# Nanobody design against a Paenibacillaceae DUF4926 protein

The target is a DUF4926 domain-containing protein from Paenibacillaceae, and the sequence used here may be just one domain of it.

Target sequence: MERSIIVKFEIFDVVRLLKDFDDEGVLTGEVATIVEVYTLPREGYELEFVGEGGITKALFAVGPDDIELCI

The site lies mostly on the target's strands. It includes Phe12, Val14, Val31, Thr33, Val35 and Val50, the acidic Glu36 and Glu48, and the loop residues Ile11, Cys70 and Ile71. The binder is a 122-residue nanobody, numbered sequentially along its chain rather than by an antibody scheme.

Starting nanobody: QVQLQESGGGLVQPGGSLRLSCSASGSVDSIYLMGWYRQALGKQRELVANILSSGRAYYIDSVKGRFTISRDNAKNMVYLQMNSLKPEDTAVYFCNAIASSTLLGGRIGGYWGQGTQVTVSS

All structures and binding effects described here come from computation, and none has been measured. Each trial makes one or more swaps in the reference, meaning the best design so far, and is judged against it.

## CDR2 and CDR3 across the target strands

Trial 1 combines p.Ser53Met in CDR2 with p.Ile98Phe and p.Ile108Met in CDR3, and predicted binding is much weaker. In the reference, Ser53 only grazes target Val50 and Gly54, Ile98 rests on target Val14 and Ile71, and Ile108 on target Val31 and Cys70. The variant has no reliable pose. All three new side chains are longer or bulkier, so crowding is plausible, but no single swap can be blamed.

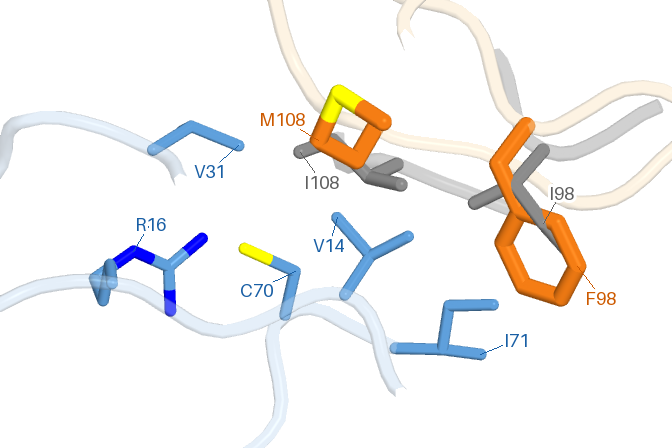
The p.Ile108Met and p.Ile98Phe swaps near target Val14, Val31, Cys70 and Ile71, with old side chains gray, new ones orange and target residues blue. Here and below, any dashes link polar atoms that lie close in one sampled model; the discussion ignores those that don't recur across predictions.

Trial 2 makes p.Leu52Val, p.Ser53Ala and p.Ile108Val, which together are predicted to improve binding greatly. Leu52 lay against target Thr33 and Glu48, whereas Val52 meets Phe12, Val35 and Glu48. Ala53 packs against target Val50, and the backbones of binder residues 53 and 54 gain hydrogen bonds to Glu48. Val108 keeps the isoleucine's partners.

Binder Ser54 loses its contact with Val50, while Arg56 moves its salt bridge from target Glu48 to Glu36 and bonds to the Val35 backbone. Smaller side chains may let CDR2 settle where its backbone can reach the carboxylate, though the credit belongs to the set. All three swaps enter the reference.

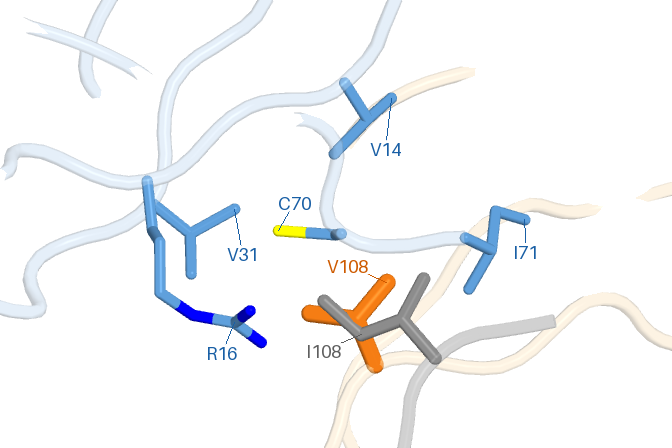
The p.Ile108Val swap beside target Val14, Val31, Cys70 and Ile71.

Trial 3 brings in p.Leu33Gly, p.Val52Ala, p.Tyr58Trp and p.Ile98Val, and predicted binding is far weaker. Binder Leu33, Val52 and Tyr58 all touch target Phe12 in the reference, and Ile98 covers target Val14 and Ile71. No dependable pose emerges. Three swaps strip away nonpolar carbon while the fourth enlarges a ring, so either gaps or crowding could be responsible.

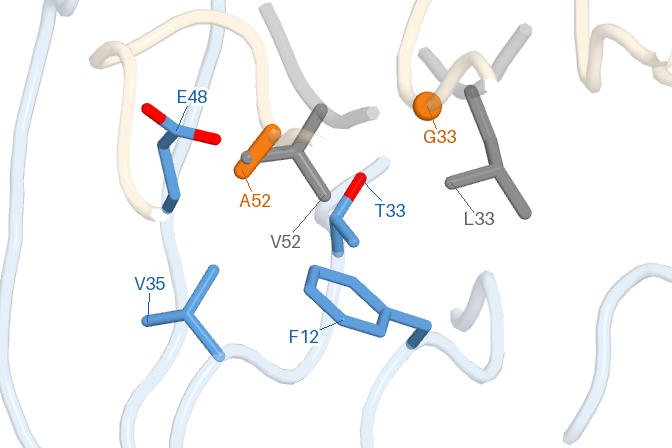
The p.Val52Ala and p.Leu33Gly swaps with target Phe12, Thr33, Val35 and Glu48.

In trial 4, p.Ala53Pro, p.Ser54Tyr and p.Gly109Asp are predicted to impair binding severely. The reference holds target Glu48 through the Ala53 backbone and both the backbone and hydroxyl of Ser54, while Gly109 in CDR3 just brushes target Ile71. The variant cannot be placed with confidence. Proline has no amide hydrogen to donate and tyrosine carries its hydroxyl much farther out, so disrupted bonding to Glu48 is a reasonable guess.

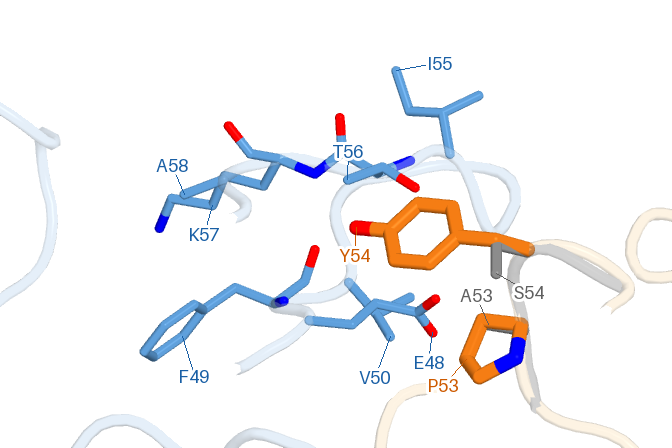
The p.Ser54Tyr and p.Ala53Pro swaps, laid onto the reference pose, near target Glu48, Val50 and Thr56.

With p.Leu33Met, p.Val52Ile, p.Ser54Ile and p.Gly109Ser, trial 5 has much weaker predicted binding. Its pose is too uncertain to give new contacts. Isoleucine at binder position 54 lacks the hydroxyl that bonded to target Glu48, and at 52 it adds bulk among target Phe12, Val35 and Glu48. Either may matter, as may the other two swaps.

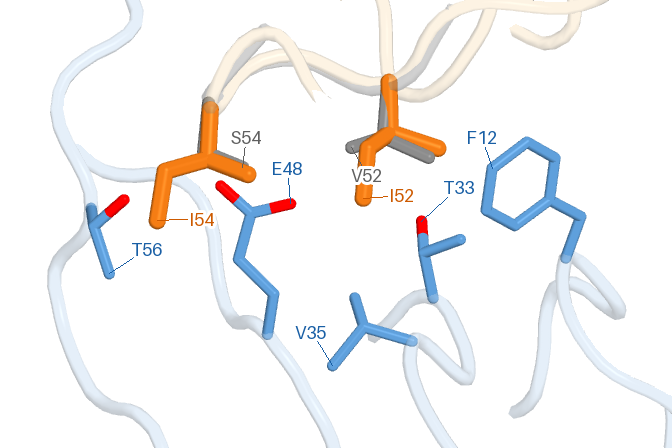
The p.Val52Ile and p.Ser54Ile swaps facing target Phe12, Thr33, Val35 and Glu48.

## CDR1 and the surface around target Phe12

Trial 6 changes only CDR1, with p.Leu33Val, and predicted binding is stronger. Leu33 pressed against target Phe12, while Val33 makes only glancing contact with Phe12, Val14 and Thr33. Lighter contact does not by itself explain the gain. Perhaps the shorter, branched side chain leaves the aromatic ring more room while keeping its surroundings nonpolar. Val33 is carried forward.

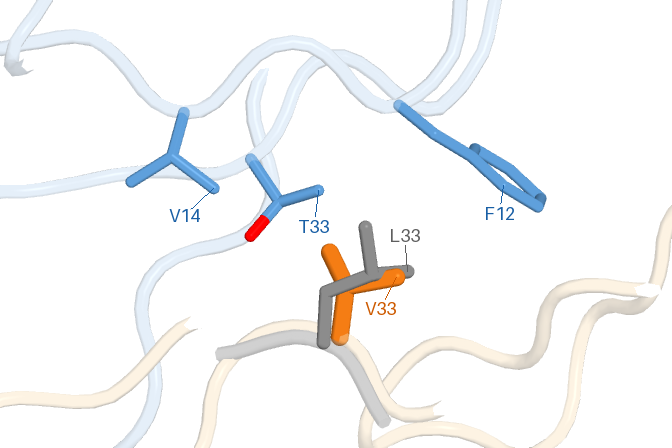
The p.Leu33Val swap near target Phe12, Val14 and Thr33.

Trial 7 joins p.Tyr32Leu, p.Ala57Met and p.Gly109Leu, and the set is predicted to impair binding greatly. Binder Tyr32 lay on target Val14 and Val31, whereas Leu32 lies on Val14 and Val50. Met57 skims target Phe12 just as alanine did, and Leu109 finds no lasting partner. Binder Leu103 gains contacts with target Gly51 and Glu52, and binder Gly106 with target Arg16, but Arg56 loses its salt bridge to Glu36. This suggests a rearranged interface whose new contacts fail to repay the old ones.

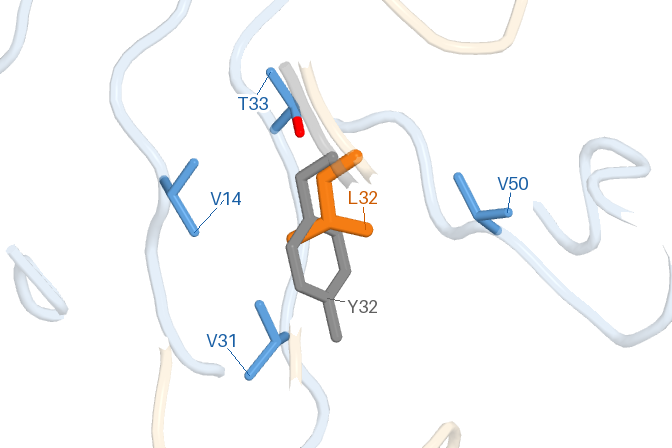
The p.Tyr32Leu swap with target Val14, Val31, Thr33 and Val50.

For trial 8, the swaps are p.Val33Ser, p.Ile51Val, p.Arg56Val and p.Val108Leu, and predicted binding is far weaker. No trustworthy pose results. Binder Val33 and Ile51 touch the target only lightly in the reference, and Val108 sits on target Val31 and Cys70. The clearest chemical loss is Arg56, since valine can supply neither its salt bridge to target Glu36 nor its side-chain bond to the Val35 backbone. That loss is not tested alone.

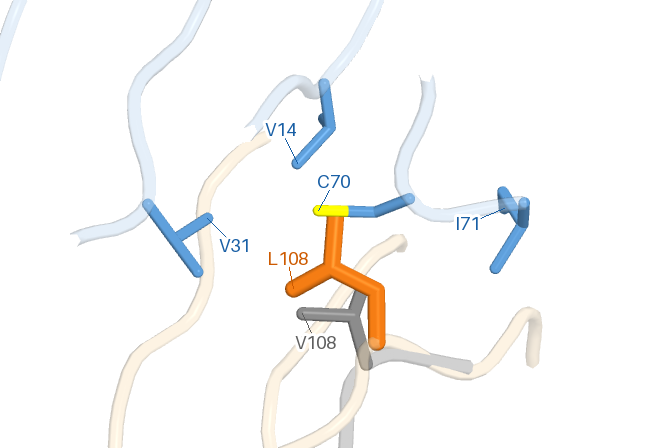
The p.Val108Leu swap, laid onto the reference pose, near target Val14, Val31, Cys70 and Ile71.

Trial 9 applies p.Val33Phe, p.Ser54Arg and p.Val108Leu, with a large drop in predicted binding. Here too the pose is unresolved. Every swap adds size: beside target Phe12, at Glu48, and over Val31 and Cys70. Arginine could in principle pair with Glu48, but it may be too long to replace serine's close hydrogen bond.

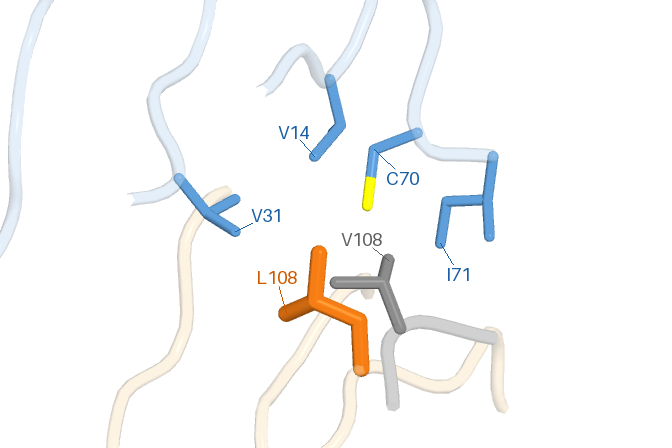
The p.Val108Leu swap against target Val14, Val31, Cys70 and Ile71.

In trial 10, the single CDR2 swap p.Tyr58Arg is predicted to improve binding. Tyr58 contacted only target Phe12, while Arg58 reaches Ile11 too, and binder Arg56 now also leans on Phe12. Arginine's long, flexible stem can cover nonpolar surface while leaving its charge exposed. No new salt bridge appears, so wider packing is the likelier explanation, perhaps helped by the target's overall negative charge. The reference takes on Arg58.

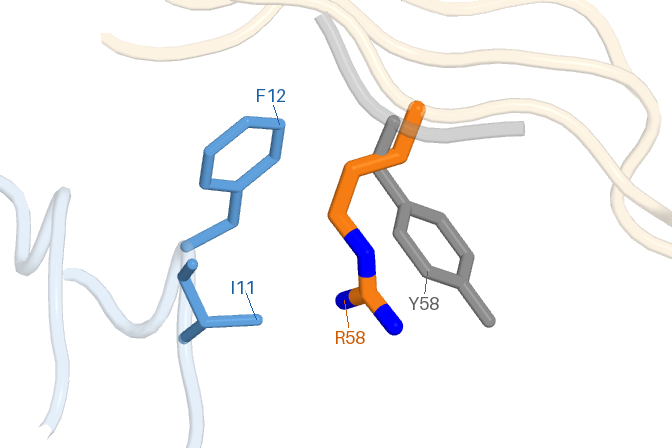
The p.Tyr58Arg swap beside target Ile11 and Phe12.

Trial 11 tests p.Tyr32Leu, p.Ser54Gly and p.Arg58Gln, and predicted binding is weaker. Tyr32, which by now spans target Val14, Val31 and Val50, gives way to a leucine that reaches only the first two. Gly54 keeps the backbone bond to target Glu48 but has no hydroxyl to add, and Gln58 keeps Phe12 but misses Ile11. Binder Ile98 also leaves target Ile71. New contacts from binder Ser30 to target Val50 and from Val108 to target Val14 apparently do not offset these losses.

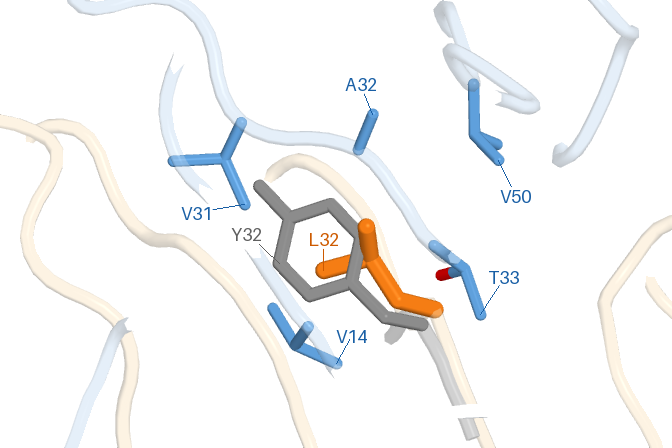
The p.Tyr32Leu swap near target Val14, Val31, Ala32, Thr33 and Val50.

## Loop residues at the rim

Trial 12 places p.Ser101Asp in CDR3, and this lone swap is predicted to impair binding severely. Neither residue has a stable contact with the target, so the effect appears indirect. Binder Leu103 moves onto target Val14, Val31 and Cys70, while Ile98 loses Val14 and Ile71, and Val52 loses target Thr33. Aspartate may reshape the loop so that Leu103 displaces Ile98. Its charge may also sit poorly near an acidic target.

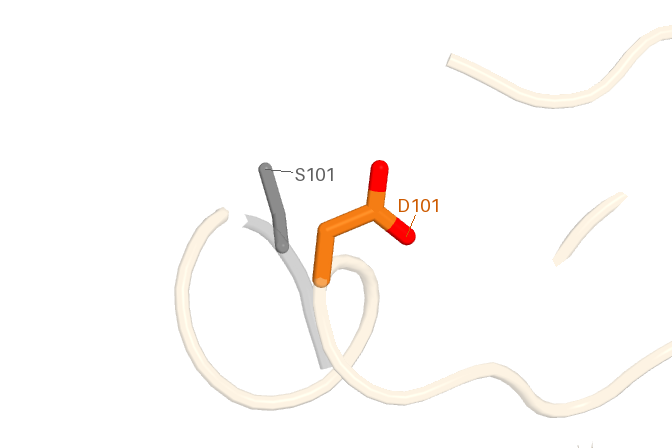
The p.Ser101Asp swap, with no target residue close enough to be drawn.

Trial 13 pairs p.Val28Ile and p.Ser30Lys in CDR1 with p.Thr102Ser and p.Leu103Glu in CDR3, and predicted binding is stronger. Ser30 merely skirted target Val50, whereas Lys30 lays its long side chain against Val50 and Gly51. The other three positions have no persistent target contact before or after. Lys30 is the visible change, but indirect help from the others cannot be excluded. The gain despite Glu103 suggests that an acidic residue in CDR3 is not harmful everywhere. All four swaps are kept.

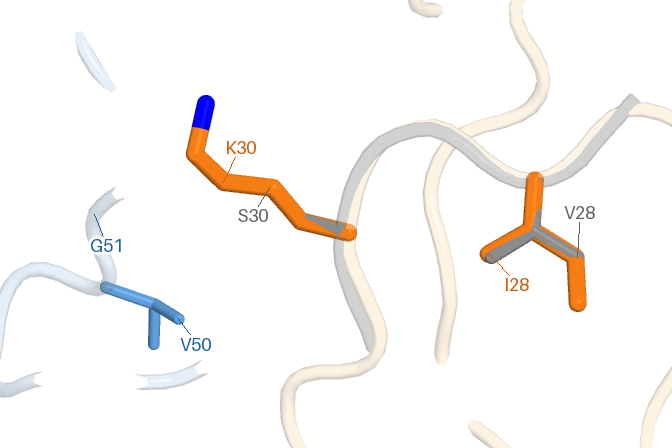
The p.Ser30Lys and p.Val28Ile swaps, shown with target Val50 and Gly51.

## The central contacts and their flanks

Trial 14 introduces p.Val33Phe, p.Asn50Met and p.Val52Lys, and predicted binding falls steeply. All three binder positions border target Phe12, and Val52 also fits against Thr33, Val35 and Glu48. The variant yields no credible pose. Lysine would put a long, charged chain in a largely nonpolar spot, and phenylalanine may crowd the target's ring, though these remain guesses.

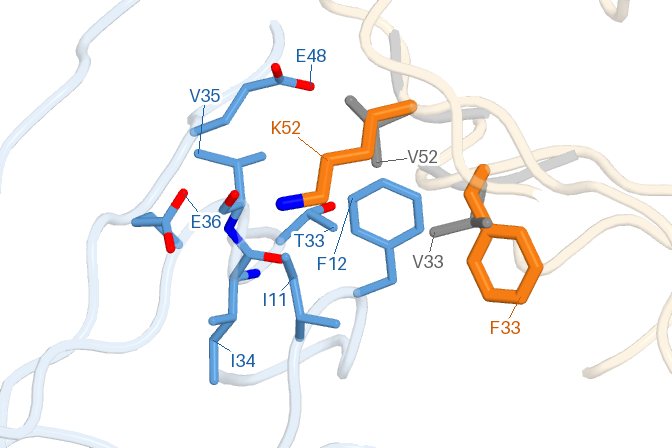
The p.Val52Lys and p.Val33Phe swaps, laid onto the reference pose, near target Phe12, Thr33, Val35 and Glu48.

In trial 15, p.Tyr32Val, p.Ala53Thr, p.Arg58Ile and p.Gly109Val make predicted binding much weaker. Val32 retains target Val14 and Val50 but loses Val31. Thr53 touches target Gly54, giving up alanine's packing on Val50 and its backbone bond to Glu48. Ile58 still covers target Ile11 and Phe12, and Val109 has no steady partner.

Elsewhere, binder Lys30 slips off Val50 and framework Asn73 stops packing on target Gly54, while binder Ser100 and Gly106 gain contacts with target Val31 and Gly29. The branched threonine may push CDR2 out of position, but the four effects cannot be separated.

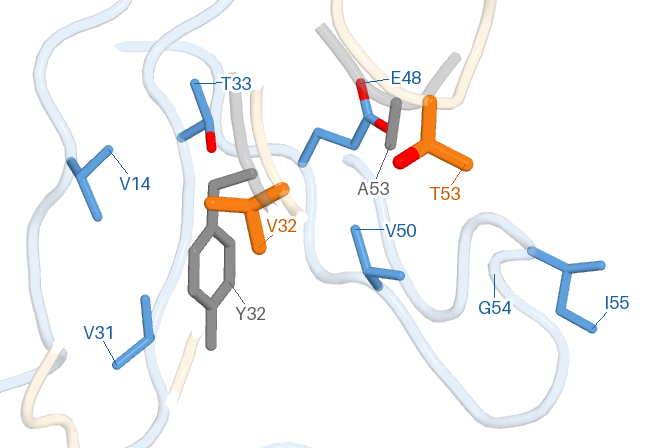
The p.Tyr32Val and p.Ala53Thr swaps among target Val14, Val31, Glu48, Val50 and Gly54.

Trial 16 takes p.Asn50Met alone, and predicted binding is essentially unchanged. Methionine rests on target Phe12 as asparagine does, so greater hydrophobicity brings no evident benefit here. The result points toward the other two swaps as the source of the loss in trial 14. The reference keeps Asn50.

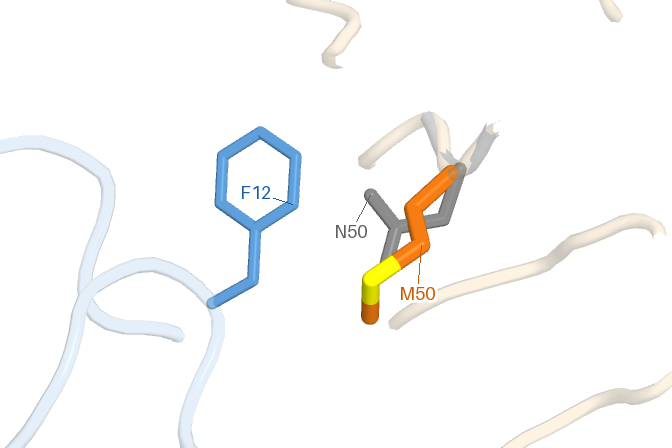
The p.Asn50Met swap next to target Phe12.

Trial 17 restores the starting residue with p.Val52Leu, which is predicted to impair binding greatly. Leucine keeps target Phe12 and Thr33 but loses Val35 and Glu48. Binder Ala53 also loses its backbone bond to Glu48, and both Lys30 and Tyr32 come away from target Val50. One extra carbon and a different branch point seem enough to unseat neighbouring contacts. This supports a role for Val52 in the gain of trial 2, although the background has since changed.

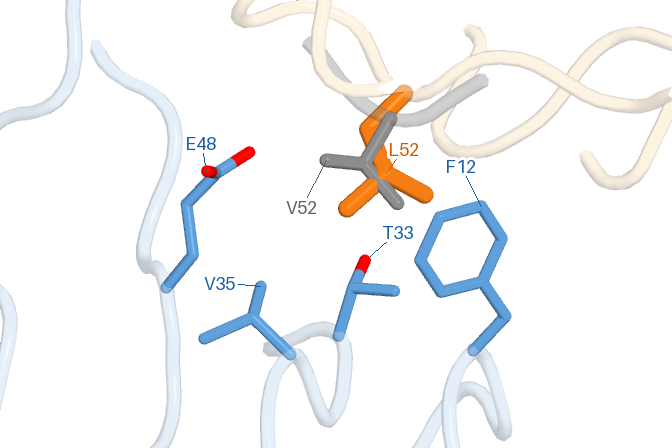
The p.Val52Leu swap with target Phe12, Thr33, Val35 and Glu48.

Trial 18 makes p.Val108Ala in CDR3, and predicted binding is far weaker. Val108 sits against target Val31, Cys70 and Ile71, while alanine only grazes Val14, Val31 and Cys70. Binder Val52 also loses contact with target Glu48. Removing two methyl groups probably leaves this hydrophobic patch underfilled, with effects that reach CDR2.

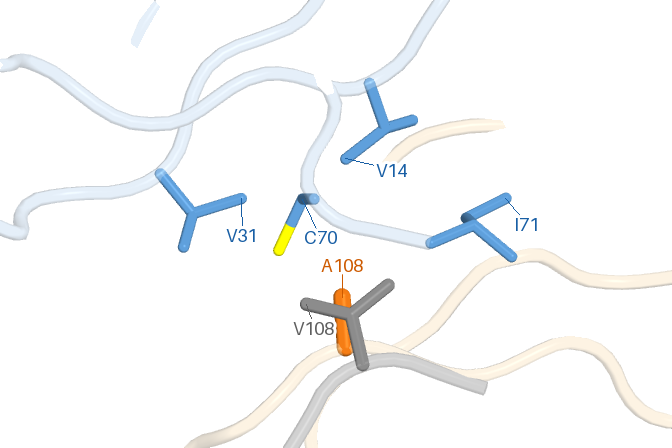
The p.Val108Ala swap near target Val14, Val31, Cys70 and Ile71.

## The resulting interface

The best design overall is the one from trial 13, which also carries the swaps from trials 2, 6 and 10. Its predicted binding is much stronger than that of the starting nanobody, and its interface is modelled with confidence.

Final nanobody: QVQLQESGGGLVQPGGSLRLSCSASGSIDKIYVMGWYRQALGKQRELVANIVASGRARYIDSVKGRFTISRDNAKNMVYLQMNSLKPEDTAVYFCNAIASSSELGGRVGGYWGQGTQVTVSS

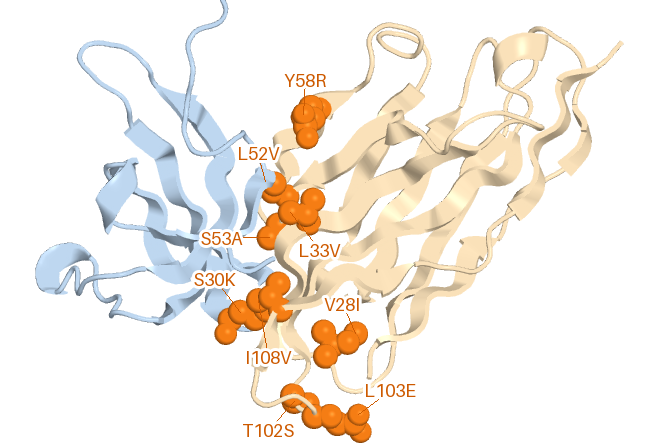
The whole final complex, with the target pale blue, the binder pale orange and side chains that differ from the start as orange spheres.

## What the target wants from a binder

The predictions favor a compact CDR2 at the centre of the site. Binder position 52 suits valine, which fits among target Phe12, Thr33, Val35 and Glu48. Small residues follow it, with Ala53 and Ser54 offering their backbones, and serine its hydroxyl, to Glu48. Arg56 bridges to target Glu36 and bonds to the Val35 backbone, and framework Asn73 bonds to the backbone of target Gly54.

Around target Phe12, the models prefer valine to leucine at binder position 33 and arginine to tyrosine at 58, while 50 accepts asparagine or methionine. The remaining nonpolar surface is covered by binder Tyr32 on target Val14, Val31 and Val50, Ile98 on Val14 and Ile71, and Val108 on Val31, Cys70 and Ile71. Lys30 extends that cover to target Gly51, though its benefit is not isolated.

The clearest things to avoid are leucine at 52, alanine at 108 and aspartate at 101, each of which sharply weakens predicted binding on its own. Bulky residues at 53 or 54, phenylalanine at 33, smaller residues at 32, and replacements for Arg56 or Gly109 also fare poorly, but only in combinations, so those cautions are less certain.